Q: The target is a bacterial PPC domain-containing protein.

Target sequence: MLAIPAANGIECYMISFRRGELIIEELRKFLKEKNIDAGVFTSGIGSFDICNLHAITSTGLPPVDKYYNLEGPVEVGSLGGSVAGGEPHIHVVVSDPPNDKVYVGHLEPGSRCCYRVEVGLIAFKGVKTTRVTDERTGLIDIVEA

Starting minibinder: TKVKEMTQEEFKAAGRRYAELKGISDDPATFTSTDLAMIFRLALLLKLGEDLSDDEYLELIDPANY

Computed backbone of the complex, before any changes:
């Protein structure tokens, strides 16, 4: 287990997406503009009209994923995750209300705000991190940089 | 909501096909967010089994049309 202190304080944002904005792409742009290396996303809610995500299909090594493209009304019940190395890593819980189905997984680029998406960001000031892949296992871990 | 499921191998194949169509590296680490968004769309088109020309695929995966 790795625990990294926010010893230089925090900075908080309320982030609001408008209809047609691409979630991952806008977050990458914002994180780069603000020079935010590390943080957590919390309390994300809203709606998508395009949702791209992936989820695990096994427990062995290396991980094997399944990919989803959802086009139509999508409710966002949970949107949260972390920032490491200035990169967002976001998971969602979404539903397809016309079909009463729920999907959970890693949010991918091309996912688009329908009516609104709102999320909090707690940025850790002066914290440097990155993500490293163990090429033997395919696992990705946060490390101090 | 229209839902399309793809195996990891189907998604990787769409990435290689996308790189071929665009004339770029097929190394996934070099794909931009825009590339990945269009790869999702291409994977859908390939799963439908449509017999399209390269020019037709390029039009359908043009981010200006997204």
């Amino acid at each position: 287990m790795l625990a990294i202190p926010a010893a230089n304080g925090i900075e908080c944002y309320m982030i609001s997406f408008r209809r047609g904005e691409l979630i991952i792409e806008e977050l990458r742009k914002f994180l780069k503009e603000k020079n935010i290396d590390a943080g957590v996303f919390t309390s994300g809610i809203g709606s998508f009209d395009i949702c791209n995500l992936h989820a695990i299909t096994s427990t062995g090594l290396p991980p094997v994923d399944k990919y989803y493209n959802l086009e139509g009304p999508v409710e966002v019940g949970s949107l949260g995750g972390s920032v490491a190395g200035g990169e967002p890593h976001i998971h969602v819980v979404v539903s397809d209300p016309p079909n009463d189905k729920v999907y959970v997984g890693h949010l991918e680029p091309g996912s688009r705000c329908c009516y609104r998406v709102e999320v909090g960001l707690i940025a850790f000031k002066g914290v440097k991190t990155t993500r490293v892949t163990d090429e033997r296992t395919g696992l990705i871990d946060i490390v101090e940089a | 909501t229209k839902v399309k499921e793809m195996t990891q191998e189907e998604f990787k194949a769409a990435g290689r096909r996308y790189a071929e169509l665009k004339g770029i590296s097929d190394d996934p680490a070099t794909f931009t967010s825009t590339d990945l968004a269009m790869i999702f769309r291409l994977a859908l088109l390939l799963k439908l089994g449509e017999d399209l020309s390269d020019d037709e695929y390029l039009e359908l995966i043009d981010p200006a049309n997204y």

Everything said here about structures and binding comes from computed predictions, not measurements.

The first trial is E5F. The binder's Glu5 lies against the target's Tyr68 and forms a salt bridge with its Lys66. What happens?

A: Predicted binding is reduced, so the starting design stays. Phe5 cannot be placed reliably, though losing the charge that pairs with Lys66 is a plausible cost.

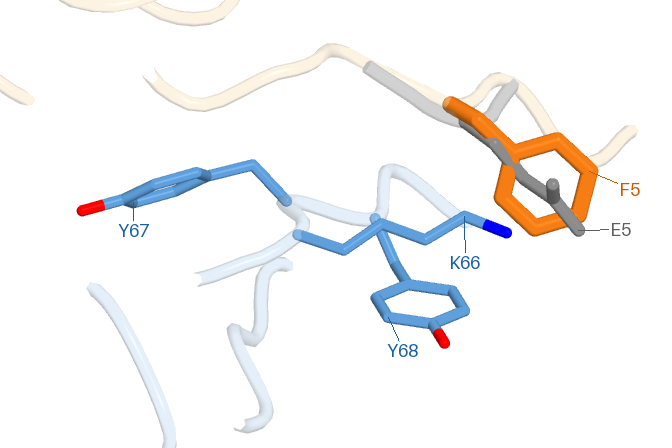
E5F is shown with the old side chain in gray, the new one in orange, and target Lys66, Tyr67 and Tyr68 in blue. Dashes in these pictures mark polar contacts in a single prediction; the text goes by what most predictions agree on, which may be fewer bonds.

Q: In the binder's second helix, Ser33 touches target Glu25 and Pro109 and hydrogen-bonds to Arg28. What about S33L?

A: It is inferior by the score. Leucine touches all three but cannot make that hydrogen bond, and binder Gln8 and Tyr66 each lose one to the target's backbone. The added bulk may shift the binder.

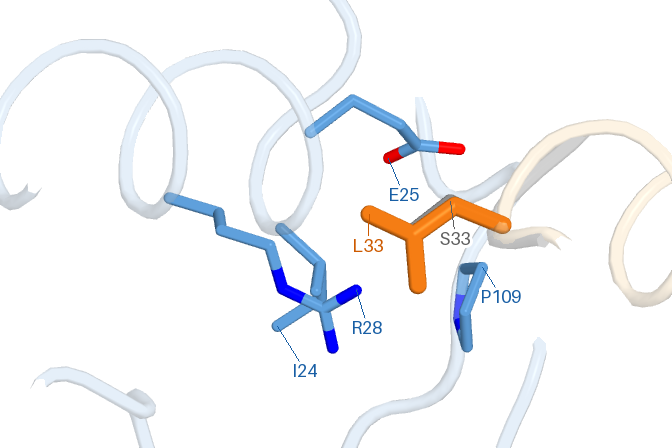
S33L is shown with target Glu25, Arg28 and Pro109.

Q: One turn along, binder Leu36 rests on target Pro109. How does L36V fare?

A: Predicted binding is greatly improved, making this the best design so far. Val36 still meets Pro109, and binder Ala37 joins it, although binder Gln8 and Tyr66 lose some packing. The shorter side chain probably lets the helix settle closer.

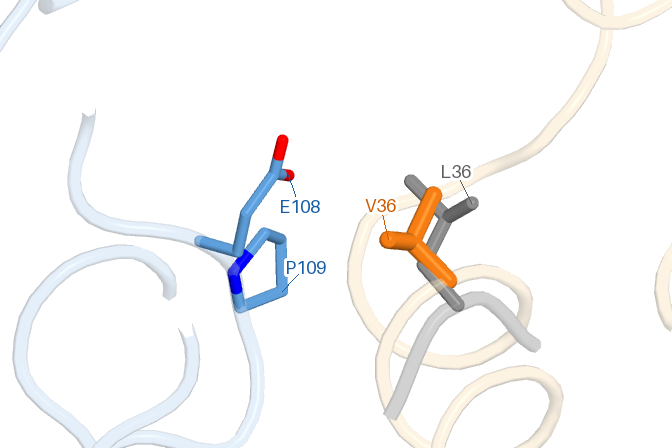
L36V appears beside target Glu108 and Pro109.

Q: Phe11, in the binder's first helix, leans on target Tyr67. What does F11L do?

A: The variant is far inferior by the score. Leu11 has no dependable modelled position; perhaps its branched shape substitutes poorly for a flat ring against tyrosine.

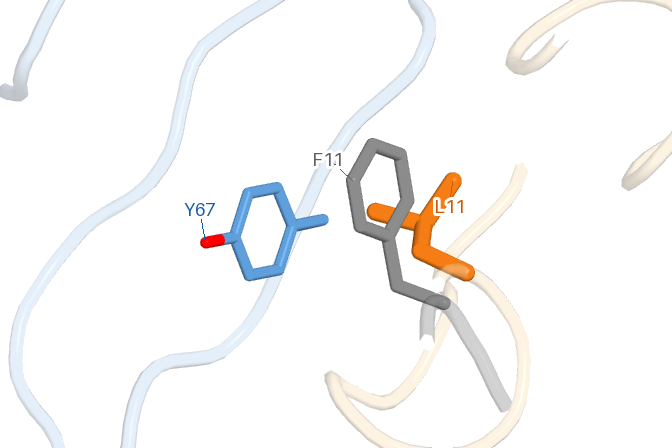
F11L is shown with target Tyr67.

Q: Binder Glu5 now touches target Tyr68, and binder Ala37 touches target Pro109. What comes of E5M/A37Q?

A: Predicted binding is sharply reduced. Met5 contacts target Lys66 and Tyr68, while Gln37 meets Gly110 instead of Pro109. Either the lost charge or crowding beneath the helix could be responsible.

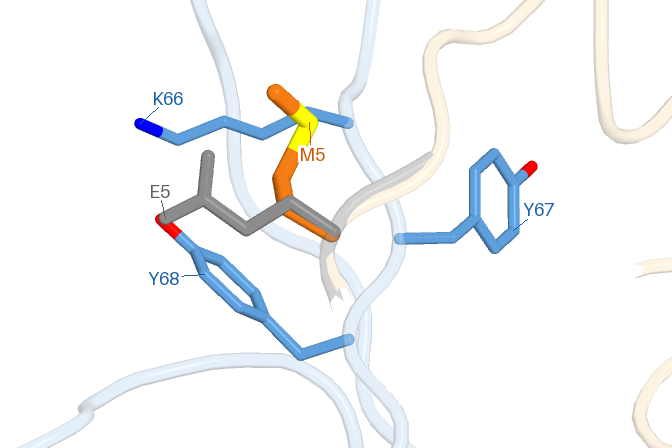
E5M appears with target Lys66, Tyr67 and Tyr68.

Q: Binder Met6 pairs its backbone with target Tyr67 and packs against it, while binder Phe40 contacts target Asn52, Tyr67 and Glu108. And M6Y/F40W?

A: Predicted binding is essentially unchanged, and neither swap is kept. Tyr6 preserves the methionine's contacts, and Trp40 additionally reaches target Tyr68 and Asn69, while binder Leu44 loses its packing against Asn69. Wider contact need not mean a better fit.

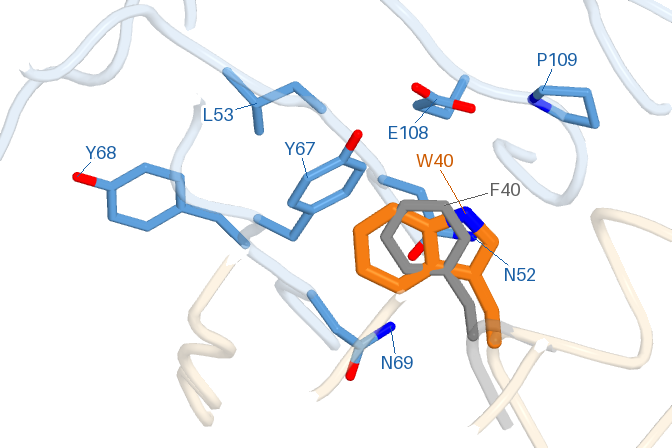
F40W is shown among target Asn52, Tyr67, Tyr68, Asn69 and Glu108.

Q: E5V/M6R replaces two neighbours on the binder's strand, Glu5 against target Tyr68 and Met6 against target Tyr67. What is the result?

A: By the score it is far inferior. Neither new residue is placed with confidence, so contacts cannot explain why. Removing an acid and adding a base near target Lys66 may be unfavourable.

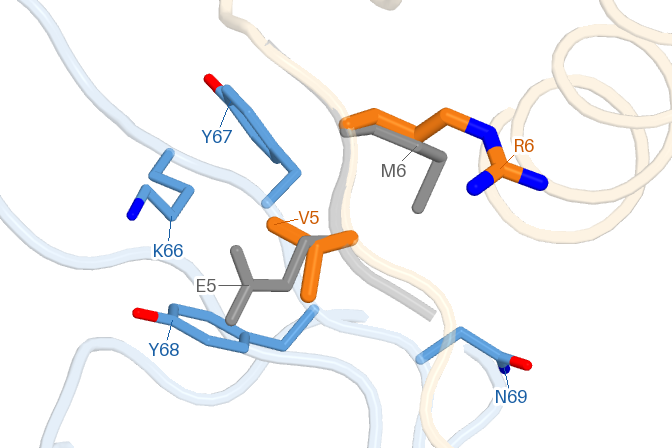
E5V/M6R appears alongside target Lys66, Tyr67, Tyr68 and Asn69.

Q: Binder Gln8 touches target Val64 and hydrogen-bonds to the backbone of Asp65, while binder Tyr66 now only grazes target Arg112. How about Q8F/Y66F?

A: Predicted binding is greatly reduced, and the positions of both new rings are uncertain. Each swap removes a hydrogen-bonding group, but their effects cannot be separated.

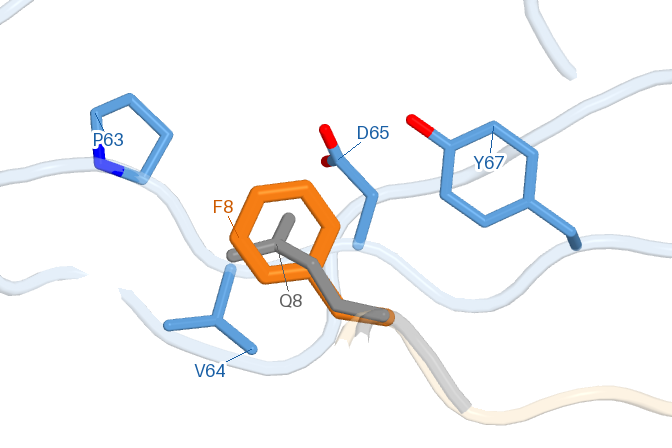
Q8F is shown with target Pro63, Val64, Asp65 and Tyr67.

Q: Binder Lys4 pairs its backbone with target Asn69, and binder Ser33 hydrogen-bonds to target Arg28. What does K4V/S33D give?

A: The pair is superior by the score and joins L36V in the best design so far. Val4 keeps the backbone bond, Asp33 forms a salt bridge with Arg28, and binder Met6 and Phe40 gain contact with target Tyr68. Valine's preference for strands or the compact acid beside arginine could each help.

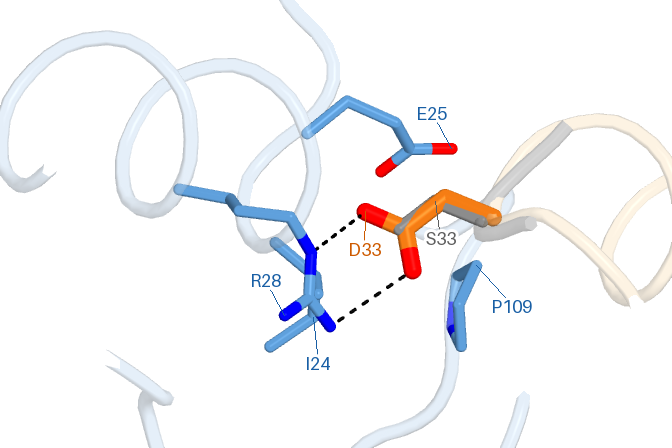
S33D appears with target Glu25, Arg28 and Pro109.

Q: Arg41, on the binder's second helix, forms a salt bridge with target Glu71. What follows from R41I?

A: Predicted binding is reduced by a wide margin. Ile41 makes no lasting contact with the target, which suggests that arginine's reach and charge matter here.

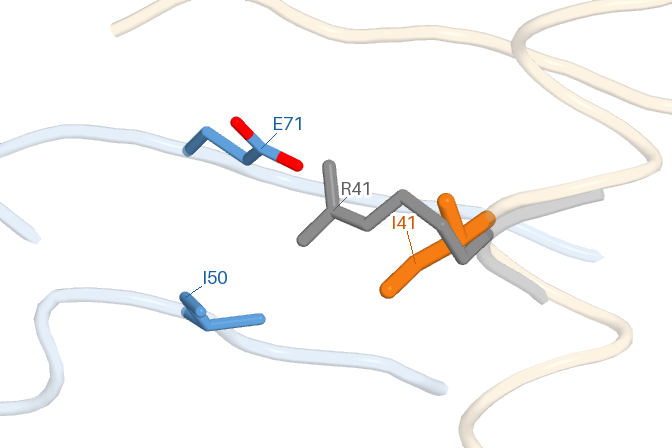
R41I is shown with target Ile50 and Glu71.

Q: On the binder's strand, Val3 nestles against target Leu70 and Tyr103. How does V3Q do?

A: This swap is inferior by the score. Gln3 hydrogen-bonds to Tyr103 but gives up the packing, and binder Thr1 shifts a backbone bond from target Asp96 to Asn99. A longer, polar side chain seems ill suited to this hydrophobic patch.

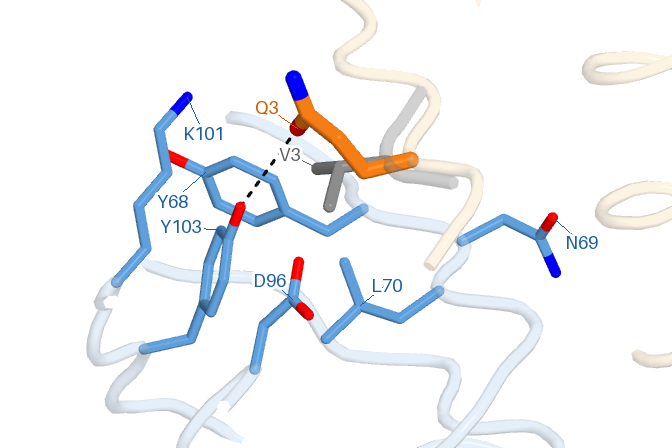
V3Q appears among target Leu70, Asp96 and Tyr103.

Q: Binder Phe40 now lies against target Asn52, Tyr67, Tyr68 and Glu108. What about F40Y?

A: The two are about level by the score, so phenylalanine stays. Tyr40 touches the same residues, and its hydroxyl apparently adds little.

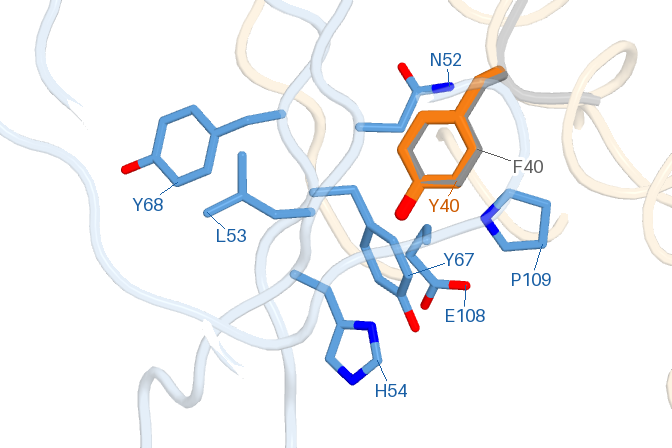
F40Y is shown with target Asn52, Tyr67, Tyr68 and Glu108.

Q: Further along that helix, binder Leu44 just brushes target Asn69 and Glu71. What happens with L44R?

A: Predicted binding is improved, and the swap enters the best design so far. Arg44 packs against both residues, hydrogen-bonding to Asn69 and forming a salt bridge with Glu71. It probably supplies the polar partner that leucine cannot.

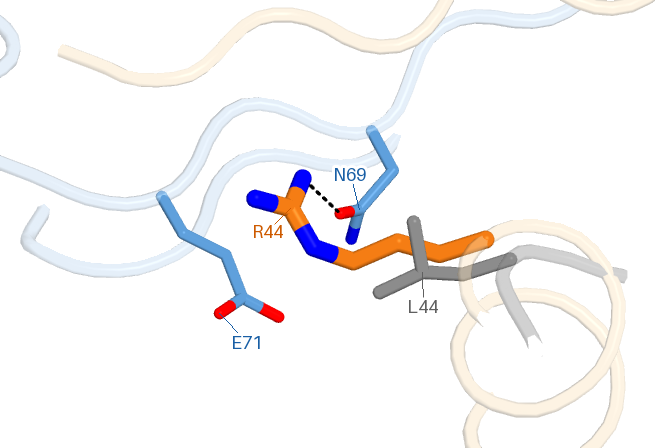
L44R appears beside target Asn69 and Glu71.

Q: V3A/F11M alters binder Val3, against target Leu70 and Tyr103, and binder Phe11, against target Tyr67. How does it compare?

A: Predicted binding is about the same, and the pair is set aside. Ala3 only skims its neighbours, while Met11 keeps contact with Tyr67. Flexible methionine may adapt where leucine cannot, though the two swaps could mask each other.

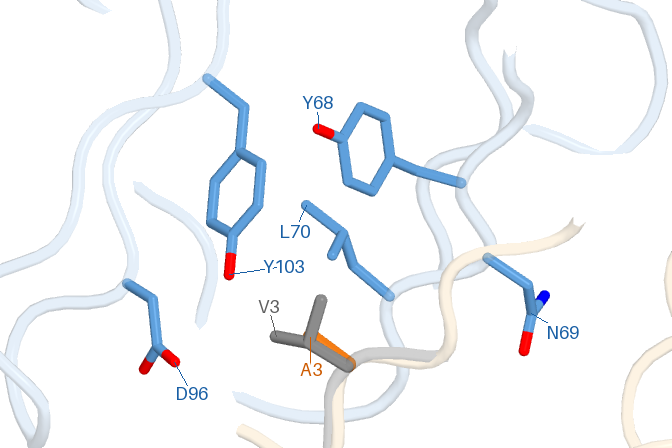
V3A is shown with target Asn69, Leu70 and Tyr103.

Q: Binder Met6 touches target Tyr67 and Tyr68, and binder Asp33 pairs with target Arg28. What does M6L/D33A do?

A: It leaves predicted binding roughly unchanged and is not carried forward. Leu6 holds Tyr67 but loses Tyr68; Ala33 touches target Glu25 and Pro109 without the salt bridge. That bridge therefore looks dispensable, and small size may matter more.

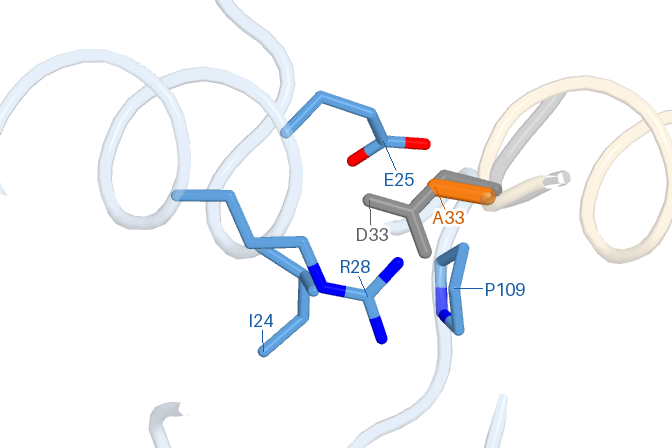
D33A appears with target Glu25, Arg28 and Pro109.

Q: And D33E/F40I, changing the binder's acid beside target Arg28 and its ring against target Asn52, Tyr67, Tyr68 and Glu108?

A: That design is far inferior by the score. Glu33 retains the salt bridge, but Ile40 loses both tyrosines, and binder Gln8 and Tyr66 lose packing too. The missing ring is a likely cause, though the longer acid may contribute.

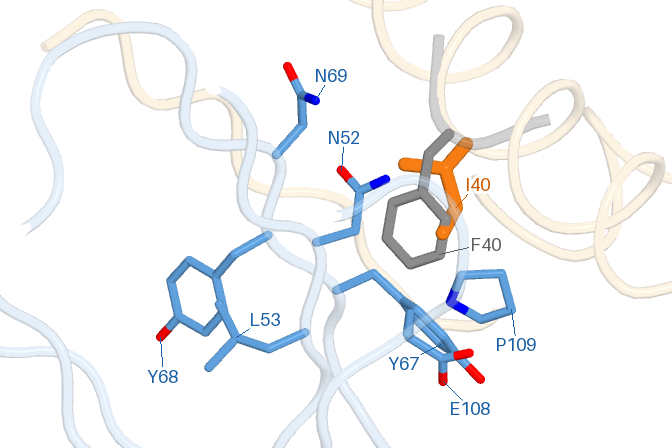
F40I is shown among target Asn52, Tyr67, Tyr68 and Glu108.

Q: Binder Thr1 touches target Leu70, Glu71 and Gly72 and hydrogen-bonds to Pro73 and Asp96, while binder Asp33 still faces target Arg28. What of T1N/D33W?

A: Predicted binding is reduced. Asn1 finds no stable contact, and Trp33 spreads onto target Ile24 and Pro88 but has no salt bridge. A loosened chain end or excess bulk on the helix could explain it.

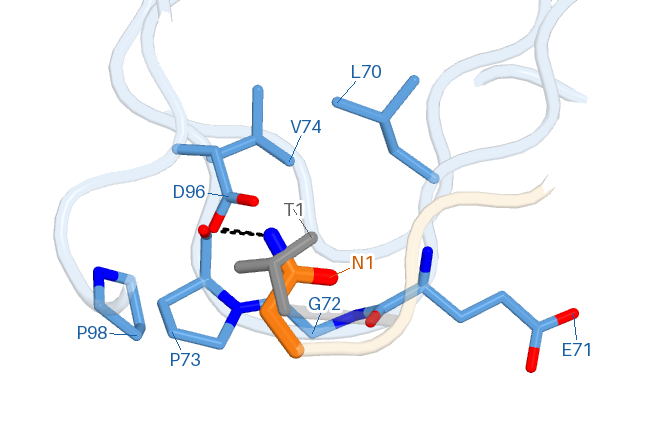
T1N appears with target Leu70, Glu71, Gly72, Pro73 and Asp96.

Q: Which design ranks highest overall?

A: The one carrying K4V/S33D/L36V/L44R, which is far superior to the start by the score and has a confidently predicted interface.

Final sequence: TKVVEMTQEEFKAAGRRYAELKGISDDPATFTDTDVAMIFRLARLLKLGEDLSDDEYLELIDPANY

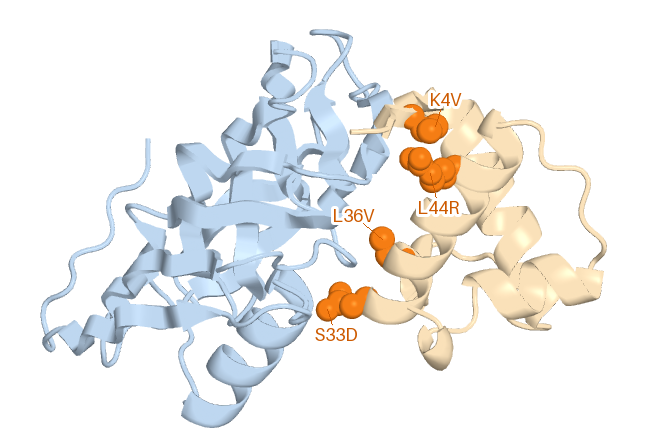
The final complex is shown with the target in pale blue, the binder in pale orange, and side chains that differ from the start as orange spheres.

Q: What does this target want from a binder?

A: The predictions favour a binder strand whose residues 2, 4 and 6 pair their backbones with target Glu71, Asn69 and Tyr67, flanked by hydrogen bonds from binder Thr1 and Gln8. Along that strand, they favour a small nonpolar residue at 3 and glutamate at 5, near target Lys66. Target Tyr67 is best met by an aromatic ring at binder position 40 and phenylalanine, or possibly methionine, at 11.

On the binder's second helix, the preference is for compact residues at 33, 36 and 37 around target Pro109, especially valine at 36, and for arginines at 41 and 44 near target Glu71. The swaps to avoid are those that crowd Pro109, put a long polar side chain at binder position 3, remove the charge at 5 or 41, or replace the rings at 11 and 40 with branched aliphatic groups. The advice for positions 1, 8 and 37, and the need for a ring at 40, is less certain because it rests on paired swaps.